The target is a bacterial protein containing a thioredoxin-like fold, possibly a single domain of a longer chain. Its site combines proline-rich loops with neighboring helices.

Target sequence: MGMKKNTIDVLVIGTEPPCPRCDLMSCLAEELAGEASVEVNVRHCAFDSSEAFALGQKFGRKVGTAKHVADAAGISMDWNAVYALIQSKSDAVGPDRRPAETWTLELDEMLEPCQFVADTVGYFMTPVLVVNGSVKHHGSVPSREKIQVLIFGE

The starting design is a helical minibinder of 66 residues: MSRRARLRRRLRRLARGVKKSVHDIGGDPSSLANLVSFAMMNYRSRYGPPSDETAAILIAELRALA

Modelled complex:
């Protein structure tokens, strides 16, 4: 039995205002927090905030978006196609929906070249999931089930 | 500083963040349509529908950045 109070700190690092992937990760973490039997504190910050910078320095990494990773790695990406996918989904769901609702699995699949090399070029790529100060995932939005395992260790 | 001046300053900050986010996710940040769409999605989901005054100021700030 430890002396700690069992509050889990979850930090999602992304863009501000959040992009679809960052908003979805925050949304899923918030849903899981609301269903949990333990206290979970969910926060978010921008990739270029002082908090994100300090986290990156702790682990010898920069924190950035897929665009930053692509630039660092010298990867050529079709950014028009990426944004067109987001805009098409946004048009379909309407203007009153949060960015999370414009995410699709295809969006993460299009960004996989950046995700695959992020570690190699020294980046945590947004969205970054941080649980109790440790980076548990970065660069895509995993399934709700995986996020639950990452937050709670189950 | 007046209430209207504080509102405009807050909306300008949001508009700058919107332009940055649109650019960061691959969108054309010089497109007023892209900026307005993303800004309204983020505003309405957090704060509900803007007043006519708020919407007009936000759109004006986005147009200045487009």
């Amino acid at each position: 039995m430890g002396m700690k109070k069992n509050t889990i700190d979850v930090l999602v690092i992304g863009t501000e205002p959040p992009c679809p992937r960052c908003d979805l990760m925050s949304c899923l973490a918030e849903e899981l927090a609301g269903e949990a039997s333990v206290e979970v504190n969910v926060r978010h910050c921008a990739f270029d905030s002082s908090e994100a910078f300090a986290l990156g320095q702790k682990f010898g990494r920069k924190v950035g978006t897929a665009k930053h990773v692509a630039d660092a790695a010298g990867i050529s990406m079709d950014w028009n196609a990426v944004y067109a996918l987001i805009q098409s989904k946004s048009d379909a769901v309407g203007p009153d929906r949060r960015p999370a609702e414009t995410w699709t699995l295809e969006l993460d699949e299009m960004l996989e070249p950046c995700q695959f090399v992020a570690d190699t070029v020294g980046y945590f790529m947004t969205p970054v999931l941080v649980v109790n100060g440790s980076v548990k995932h970065h660069g895509s939005v995993p399934s709700r089930e995986k996020i639950q395992v990452l937050i709670f260790g189950e | 500083m007046s209430r209207r001046a504080r509102l405009r300053r807050r909306l300008r900050r949001l508009a700058r963040g919107v332009k940055k986010s649109v650019h960061d996710i691959g969108g054309d940040p010089s497109s007023l349509a892209n900026l307005v769409s993303f800004a309204m999605m983020n505003y309405r989901s957090r704060y509900g529908p803007p007043s006519d005054e708020t919407a007009a100021i936000l759109i004006a700030e986005l147009r200045a950045l487009a």

All structures and binding outcomes here are a computer model's predictions, not measurements.

## Candidate 1: Phe38→Tyr

Problem: Phe38, in the binder's second helix, rests against the target's Pro17 and Cys19. What happens when Phe38→Tyr adds a hydroxyl to its ring?

Solution: Computed binding goes down, and the starting design stays. The model cannot place the candidate reliably. The hydroxyl may be awkward to bury against this largely nonpolar patch.

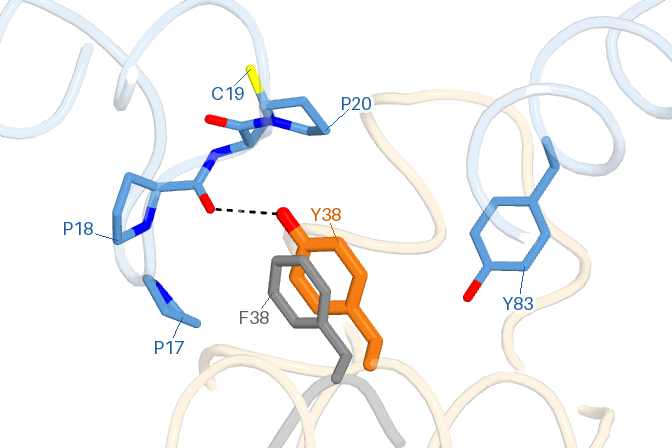
Phe38→Tyr, with the old side chain gray, the new one orange, and target residues, including Pro17, Cys19 and Tyr83, blue. Each close-up shows one of several predicted models, with close polar atoms joined by dashes; the text counts only contacts that most of the models share.

## Candidate 2: Gly17→Ala

Problem: Gly17, in the binder's first helix, only grazes the target's Glu16 and Pro17. What does Gly17→Ala do?

Solution: The swap is predicted to be beneficial and is carried forward. Alanine touches the same residues just as lightly, so contacts do not explain the gain. It favors helices more than glycine does and may steady this one.

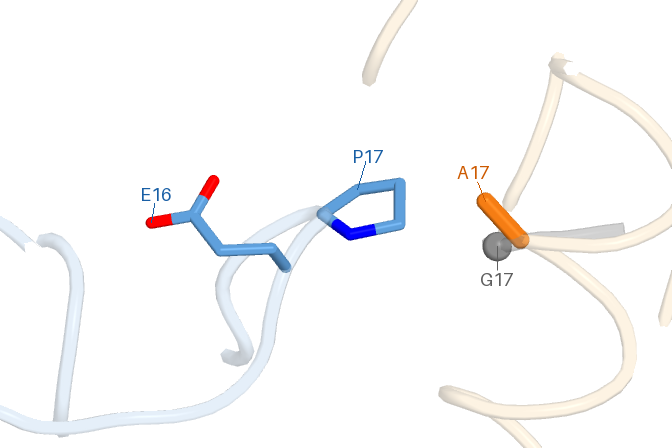
Gly17→Ala beside the target's Glu16 and Pro17.

## Candidate 3: Ser45→Trp

Problem: Ser45, in the binder's second helix, lies against the target's Arg98. How does the much bulkier Ser45→Trp fare?

Solution: It is predicted to be neutral relative to the best design so far, so serine stays. Tryptophan reaches the target's Pro99 as well as Arg98. There seems to be room here, but little reward for filling it.

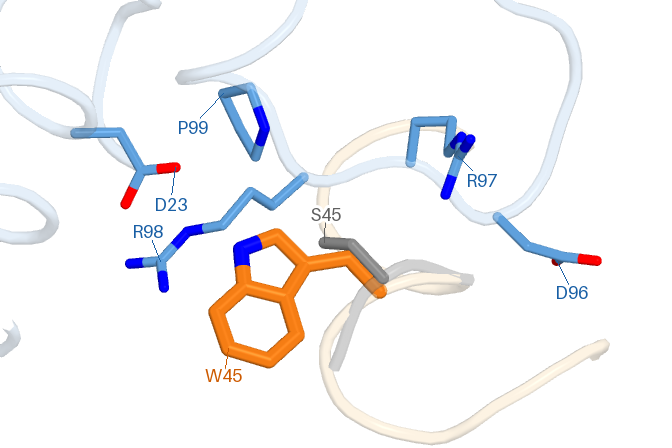
Ser45→Trp near the target's Asp96, Arg97, Arg98 and Pro99.

## Candidate 4: Phe38→Asp

Problem: In the best design so far, the binder's Phe38 leans on the target's Pro17. What follows when Phe38→Asp trades the ring for a short acid?

Solution: Computed binding falls steeply, and the swap is dropped. No dependable bound arrangement emerges. Aspartate probably gives up the ring's packing while bringing a charge to a nonpolar surface.

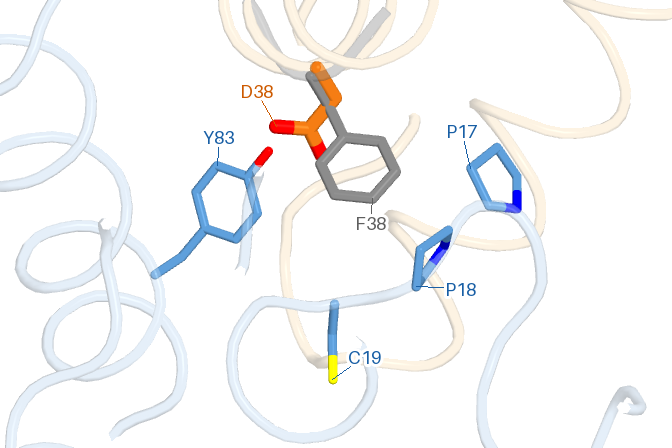
Phe38→Asp laid onto the earlier design's pose, near the target's Pro17, Pro18, Cys19 and Tyr83.

## Candidate 5: Gly26→Glu

Problem: Gly26, in the loop after the binder's first helix, brushes the target's Lys67, Trp79 and Tyr83. What is the effect of Gly26→Glu?

Solution: The swap is predicted to be strongly deleterious, so glycine remains. Although glutamate could in principle pair with lysine, the binder's placement becomes uncertain. The turn may need glycine's small size or unusual backbone angles.

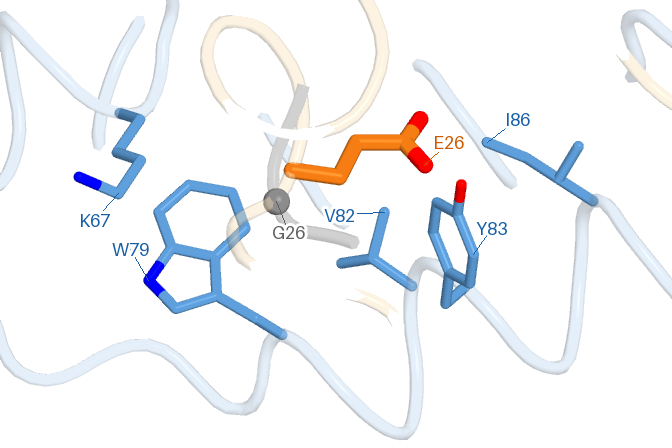
Gly26→Glu with the target's Lys67, Trp79 and Tyr83.

## Candidate 6: Ile25→Val

Problem: Ile25 ends the binder's first helix and nestles against the target's Cys19 and Tyr83. How does Ile25→Val, which removes one carbon, compare?

Solution: Computed binding goes down sharply, and isoleucine is kept. The model finds no convincing complex. Since valine is also nonpolar and branched, the loss suggests that isoleucine's exact reach matters.

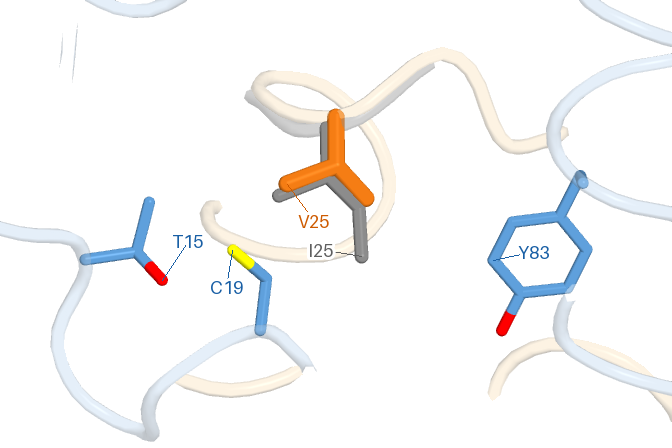
Ile25→Val beside the target's Thr15, Cys19 and Tyr83.

## Candidate 7: Phe38→Trp

Problem: Phe38→Trp enlarges the binder's ring that sits against the target's Pro17. What does the added bulk do?

Solution: It is predicted to be deleterious, and phenylalanine stays. The candidate has no trustworthy placement from which to read contacts. Aromatic character alone appears insufficient, and the larger ring may fit poorly.

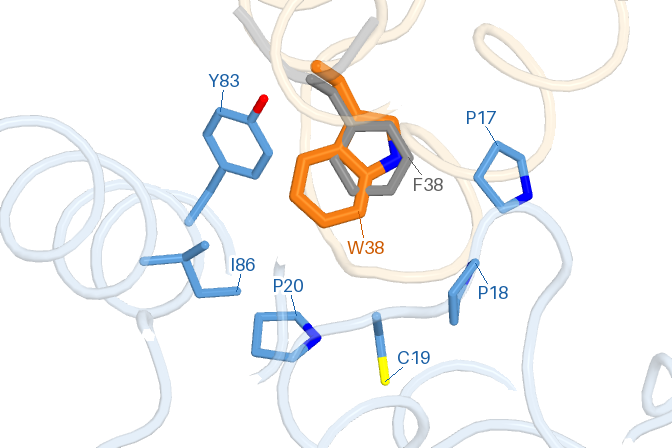
Phe38→Trp near the target's Pro17, Cys19, Pro20 and Tyr83.

## Candidate 8: Asn34→Tyr

Problem: Asn34, in the binder's second helix, lies against the target's Tyr83 and hydrogen-bonds to it through the binder's backbone. What comes of Asn34→Tyr?

Solution: Computed binding declines, so the swap is set aside. Tyrosine meets the target's Tyr83, Ile86 and Gln87, and the binder's hydrogen bond to Tyr83 now comes from Ser31. However, the binder's Ile25 no longer presses on Tyr83, and its His23 loses a backbone hydrogen bond to the target's Lys67. The ring may gain local contact by unseating the first helix.

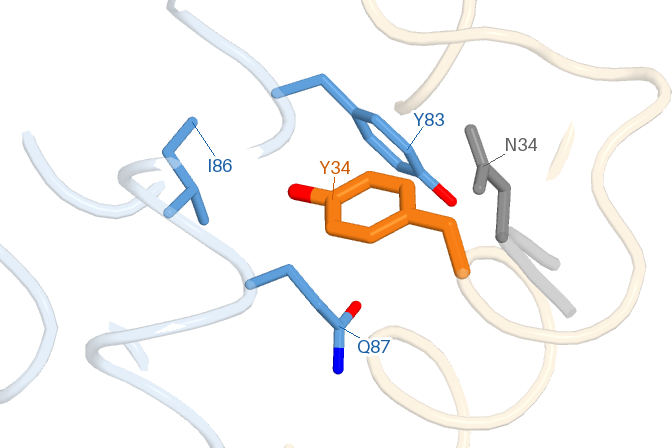
Asn34→Tyr with the target's Tyr83, Ile86 and Gln87.

## Candidate 9: Met41→Tyr

Problem: Met41, in the binder's second helix, contacts the target's Pro99. What if Met41→Tyr replaces its flexible chain with a ring?

Solution: The swap is predicted to be deleterious and is not kept. Tyrosine touches the target's Ser90, Pro99 and Thr102, and hydrogen-bonds to Thr102 and the backbone of Pro99. These added contacts do not explain the decline. Perhaps methionine adapts to this surface with less strain.

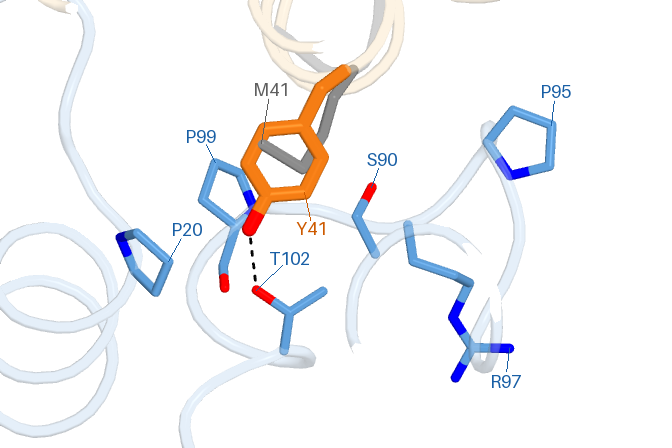
Met41→Tyr among the target's Ser90, Pro99 and Thr102.

## Candidate 10: Ile25→Pro

Problem: How does Ile25→Pro affect the end of the binder's first helix, where isoleucine meets the target's Cys19 and Tyr83?

Solution: Computed binding drops far below that of the best design so far, which stands. The model cannot settle on a bound position. Like valine, proline probably lacks the necessary reach, and it may also distort the helix.

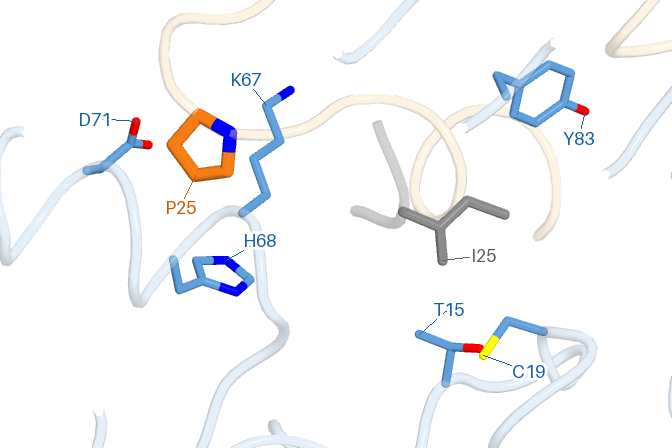
Ile25→Pro laid onto the earlier design's pose, near the target's Cys19, Lys67, His68 and Tyr83.

## Candidate 11: Phe38→His

Problem: Phe38→His gives the binder a smaller, more polar ring where phenylalanine touches the target's Pro17. How does it fare?

Solution: The predicted effect is strongly deleterious, and the swap is discarded. Once more the complex is poorly defined. Taken with tyrosine, aspartate and tryptophan, this suggests that the patch selects for both the size and the nonpolar character of phenylalanine.

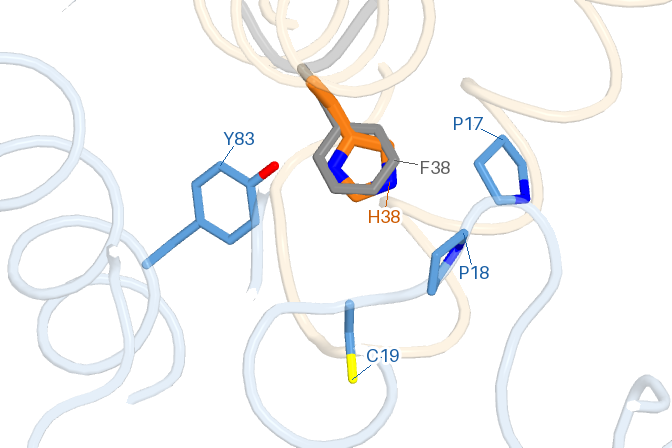
Phe38→His beside the target's Pro17, Pro18, Cys19 and Tyr83.

## Candidate 12: Leu14→Phe

Problem: Leu14, in the binder's first helix, makes only glancing contact with the target's Pro17. What does Leu14→Phe change?

Solution: Computed binding goes up greatly, making this the best design so far. Phenylalanine still only skims Pro17. Elsewhere, the binder's Met41 gains contact with the target's Ser90 and Arg98, while the binder's Asn34 loses its backbone hydrogen bond to the target's Tyr83. Direct contact does not account for the gain, but the ring may adjust how the binder's helices sit on the site.

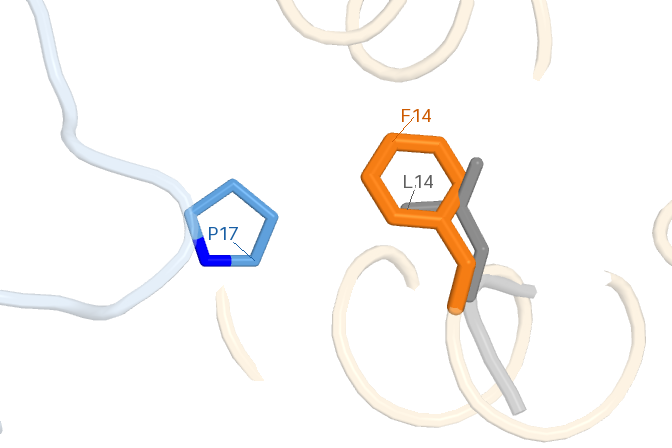
Leu14→Phe next to the target's Pro17.

## Candidate 13: Arg44→Gln

Problem: Arg44, in the binder's second helix, rests on the target's Pro95 and forms a salt bridge with its Asp96. What happens when Arg44→Gln removes the charge?

Solution: Computed binding goes down, so arginine is retained. Glutamine keeps the Pro95 contact but cannot form the salt bridge. That lost pairing is the likely cause, even though the binder's Asn34 regains its backbone hydrogen bond to the target's Tyr83.

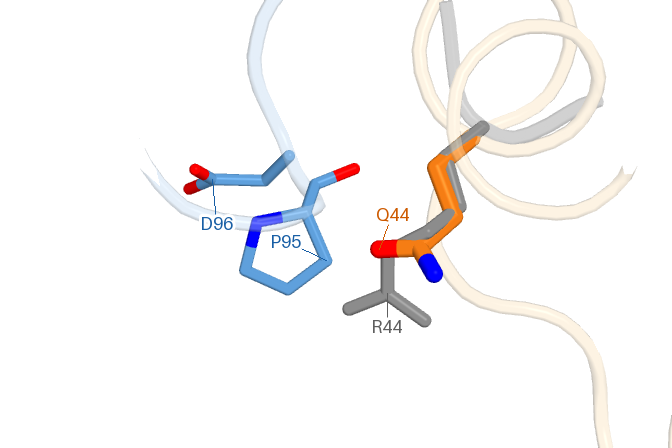
Arg44→Gln with the target's Pro95 and Asp96.

## Candidate 14: Phe38→Trp with Phe14

Problem: With Phe14 in the binder, its Phe38 lies against the target's Pro17 and Cys19. How does Phe38→Trp behave in this setting?

Solution: Here it is predicted to be strongly deleterious, and it is left out. Tryptophan contacts the target's Cys19 and Pro20 but leaves Pro17. The binder's Ser21 loses its hydrogen bond to the backbone of the target's Glu16, and the binder's Val22 and Met41 lose their packing against the target's Tyr83 and Arg98, respectively. The larger ring seems to disturb the fit of both contacting helices.

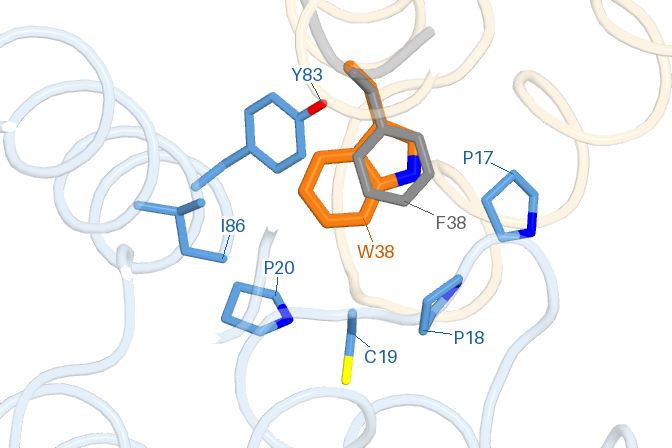
Phe38→Trp among the target's Pro17, Cys19, Pro20 and Tyr83.

## Candidate 15: Phe14→Asn

Problem: The binder's Phe14 touches the target's Pro17 only lightly. What results when Phe14→Asn makes it small and polar?

Solution: There is a large fall in computed binding, and Phe14 stays. Asparagine makes no lasting contact with the target, and the binder's Arg44 shifts its packing from the target's Pro95 to Asp96. These modest changes hardly explain the loss. As with the comparison to leucine, a large nonpolar ring may better support the binder's own structure.

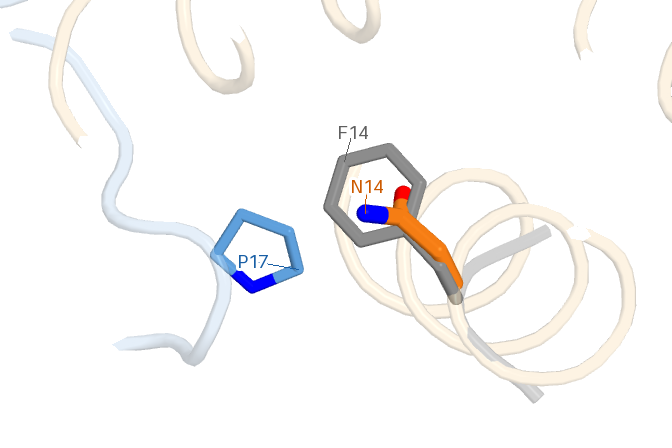
Phe14→Asn near the target's Pro17.

## Candidate 16: Gly27→Ala

Problem: Gly27, in the binder's loop, just reaches the target's Tyr83. What does the added methyl group of Gly27→Ala do?

Solution: The swap is predicted to be deleterious, so glycine is kept. Alanine settles against Tyr83, but the binder's Val22 loses its hold on that ring, and its His23 loses both backbone and side-chain hydrogen bonds to the target's Lys67. The methyl may push the neighboring helix end out of position.

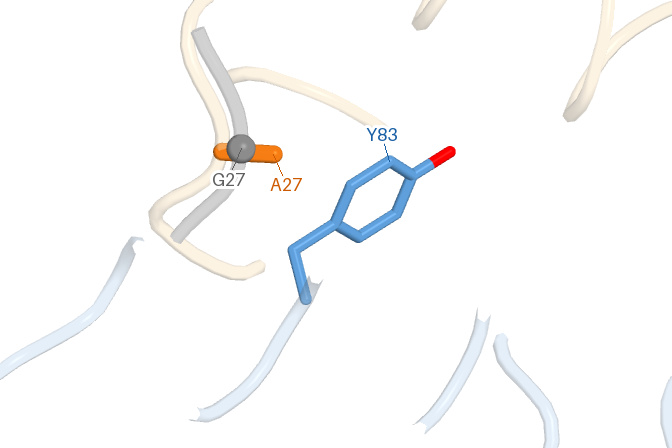
Gly27→Ala beside the target's Tyr83.

## The resulting design

The best design overall is candidate 12, which carries Gly17→Ala and Leu14→Phe. Its computed binding is far above that of the starting design, and its interface is predicted with confidence.

Final sequence: MSRRARLRRRLRRFARAVKKSVHDIGGDPSSLANLVSFAMMNYRSRYGPPSDETAAILIAELRALA

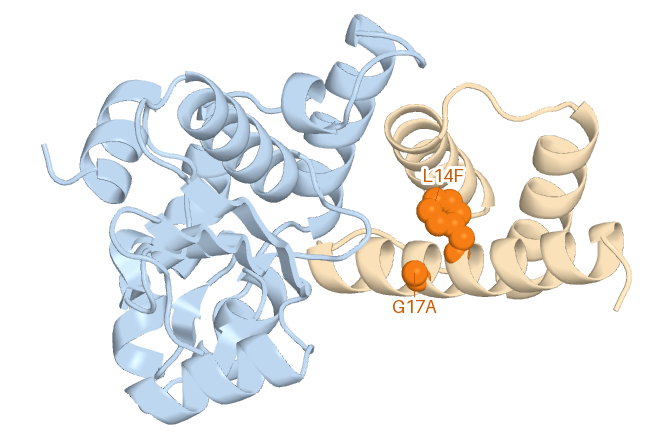
The whole final complex, with the target pale blue, the binder pale orange, and the side chains changed by Leu14→Phe and Gly17→Ala as orange spheres.

## What this target wants from a binder

The predictions favor a closely fitted nonpolar center, with the binder's Phe38 against the target's Pro17 and Cys19, and the binder's Ile25 against the target's Cys19 and Tyr83. The binder's Val22 and Asn34 also meet Tyr83, while its flexible Met41 lies along the target's loop around Pro99.

Polar contacts surround this center. A positive charge is favored at binder position 44, opposite the target's Asp96. The binder's Lys20 and Arg46 form modelled salt bridges with the target's Asp48 and Glu16, and the binder's Ser21, His23, Asp24 and Ser37 supply hydrogen bonds, though no swap tests these directly. At the edge of the interface, the predictions favor phenylalanine at binder position 14 and alanine at 17, probably as structural support.

In the binder, they argue against changing the size or polarity of Phe38, shortening Ile25, putting tyrosine at 34 or 41, or replacing the loop glycines at 26 and 27. Extra contacts from a larger side chain do not by themselves raise computed binding.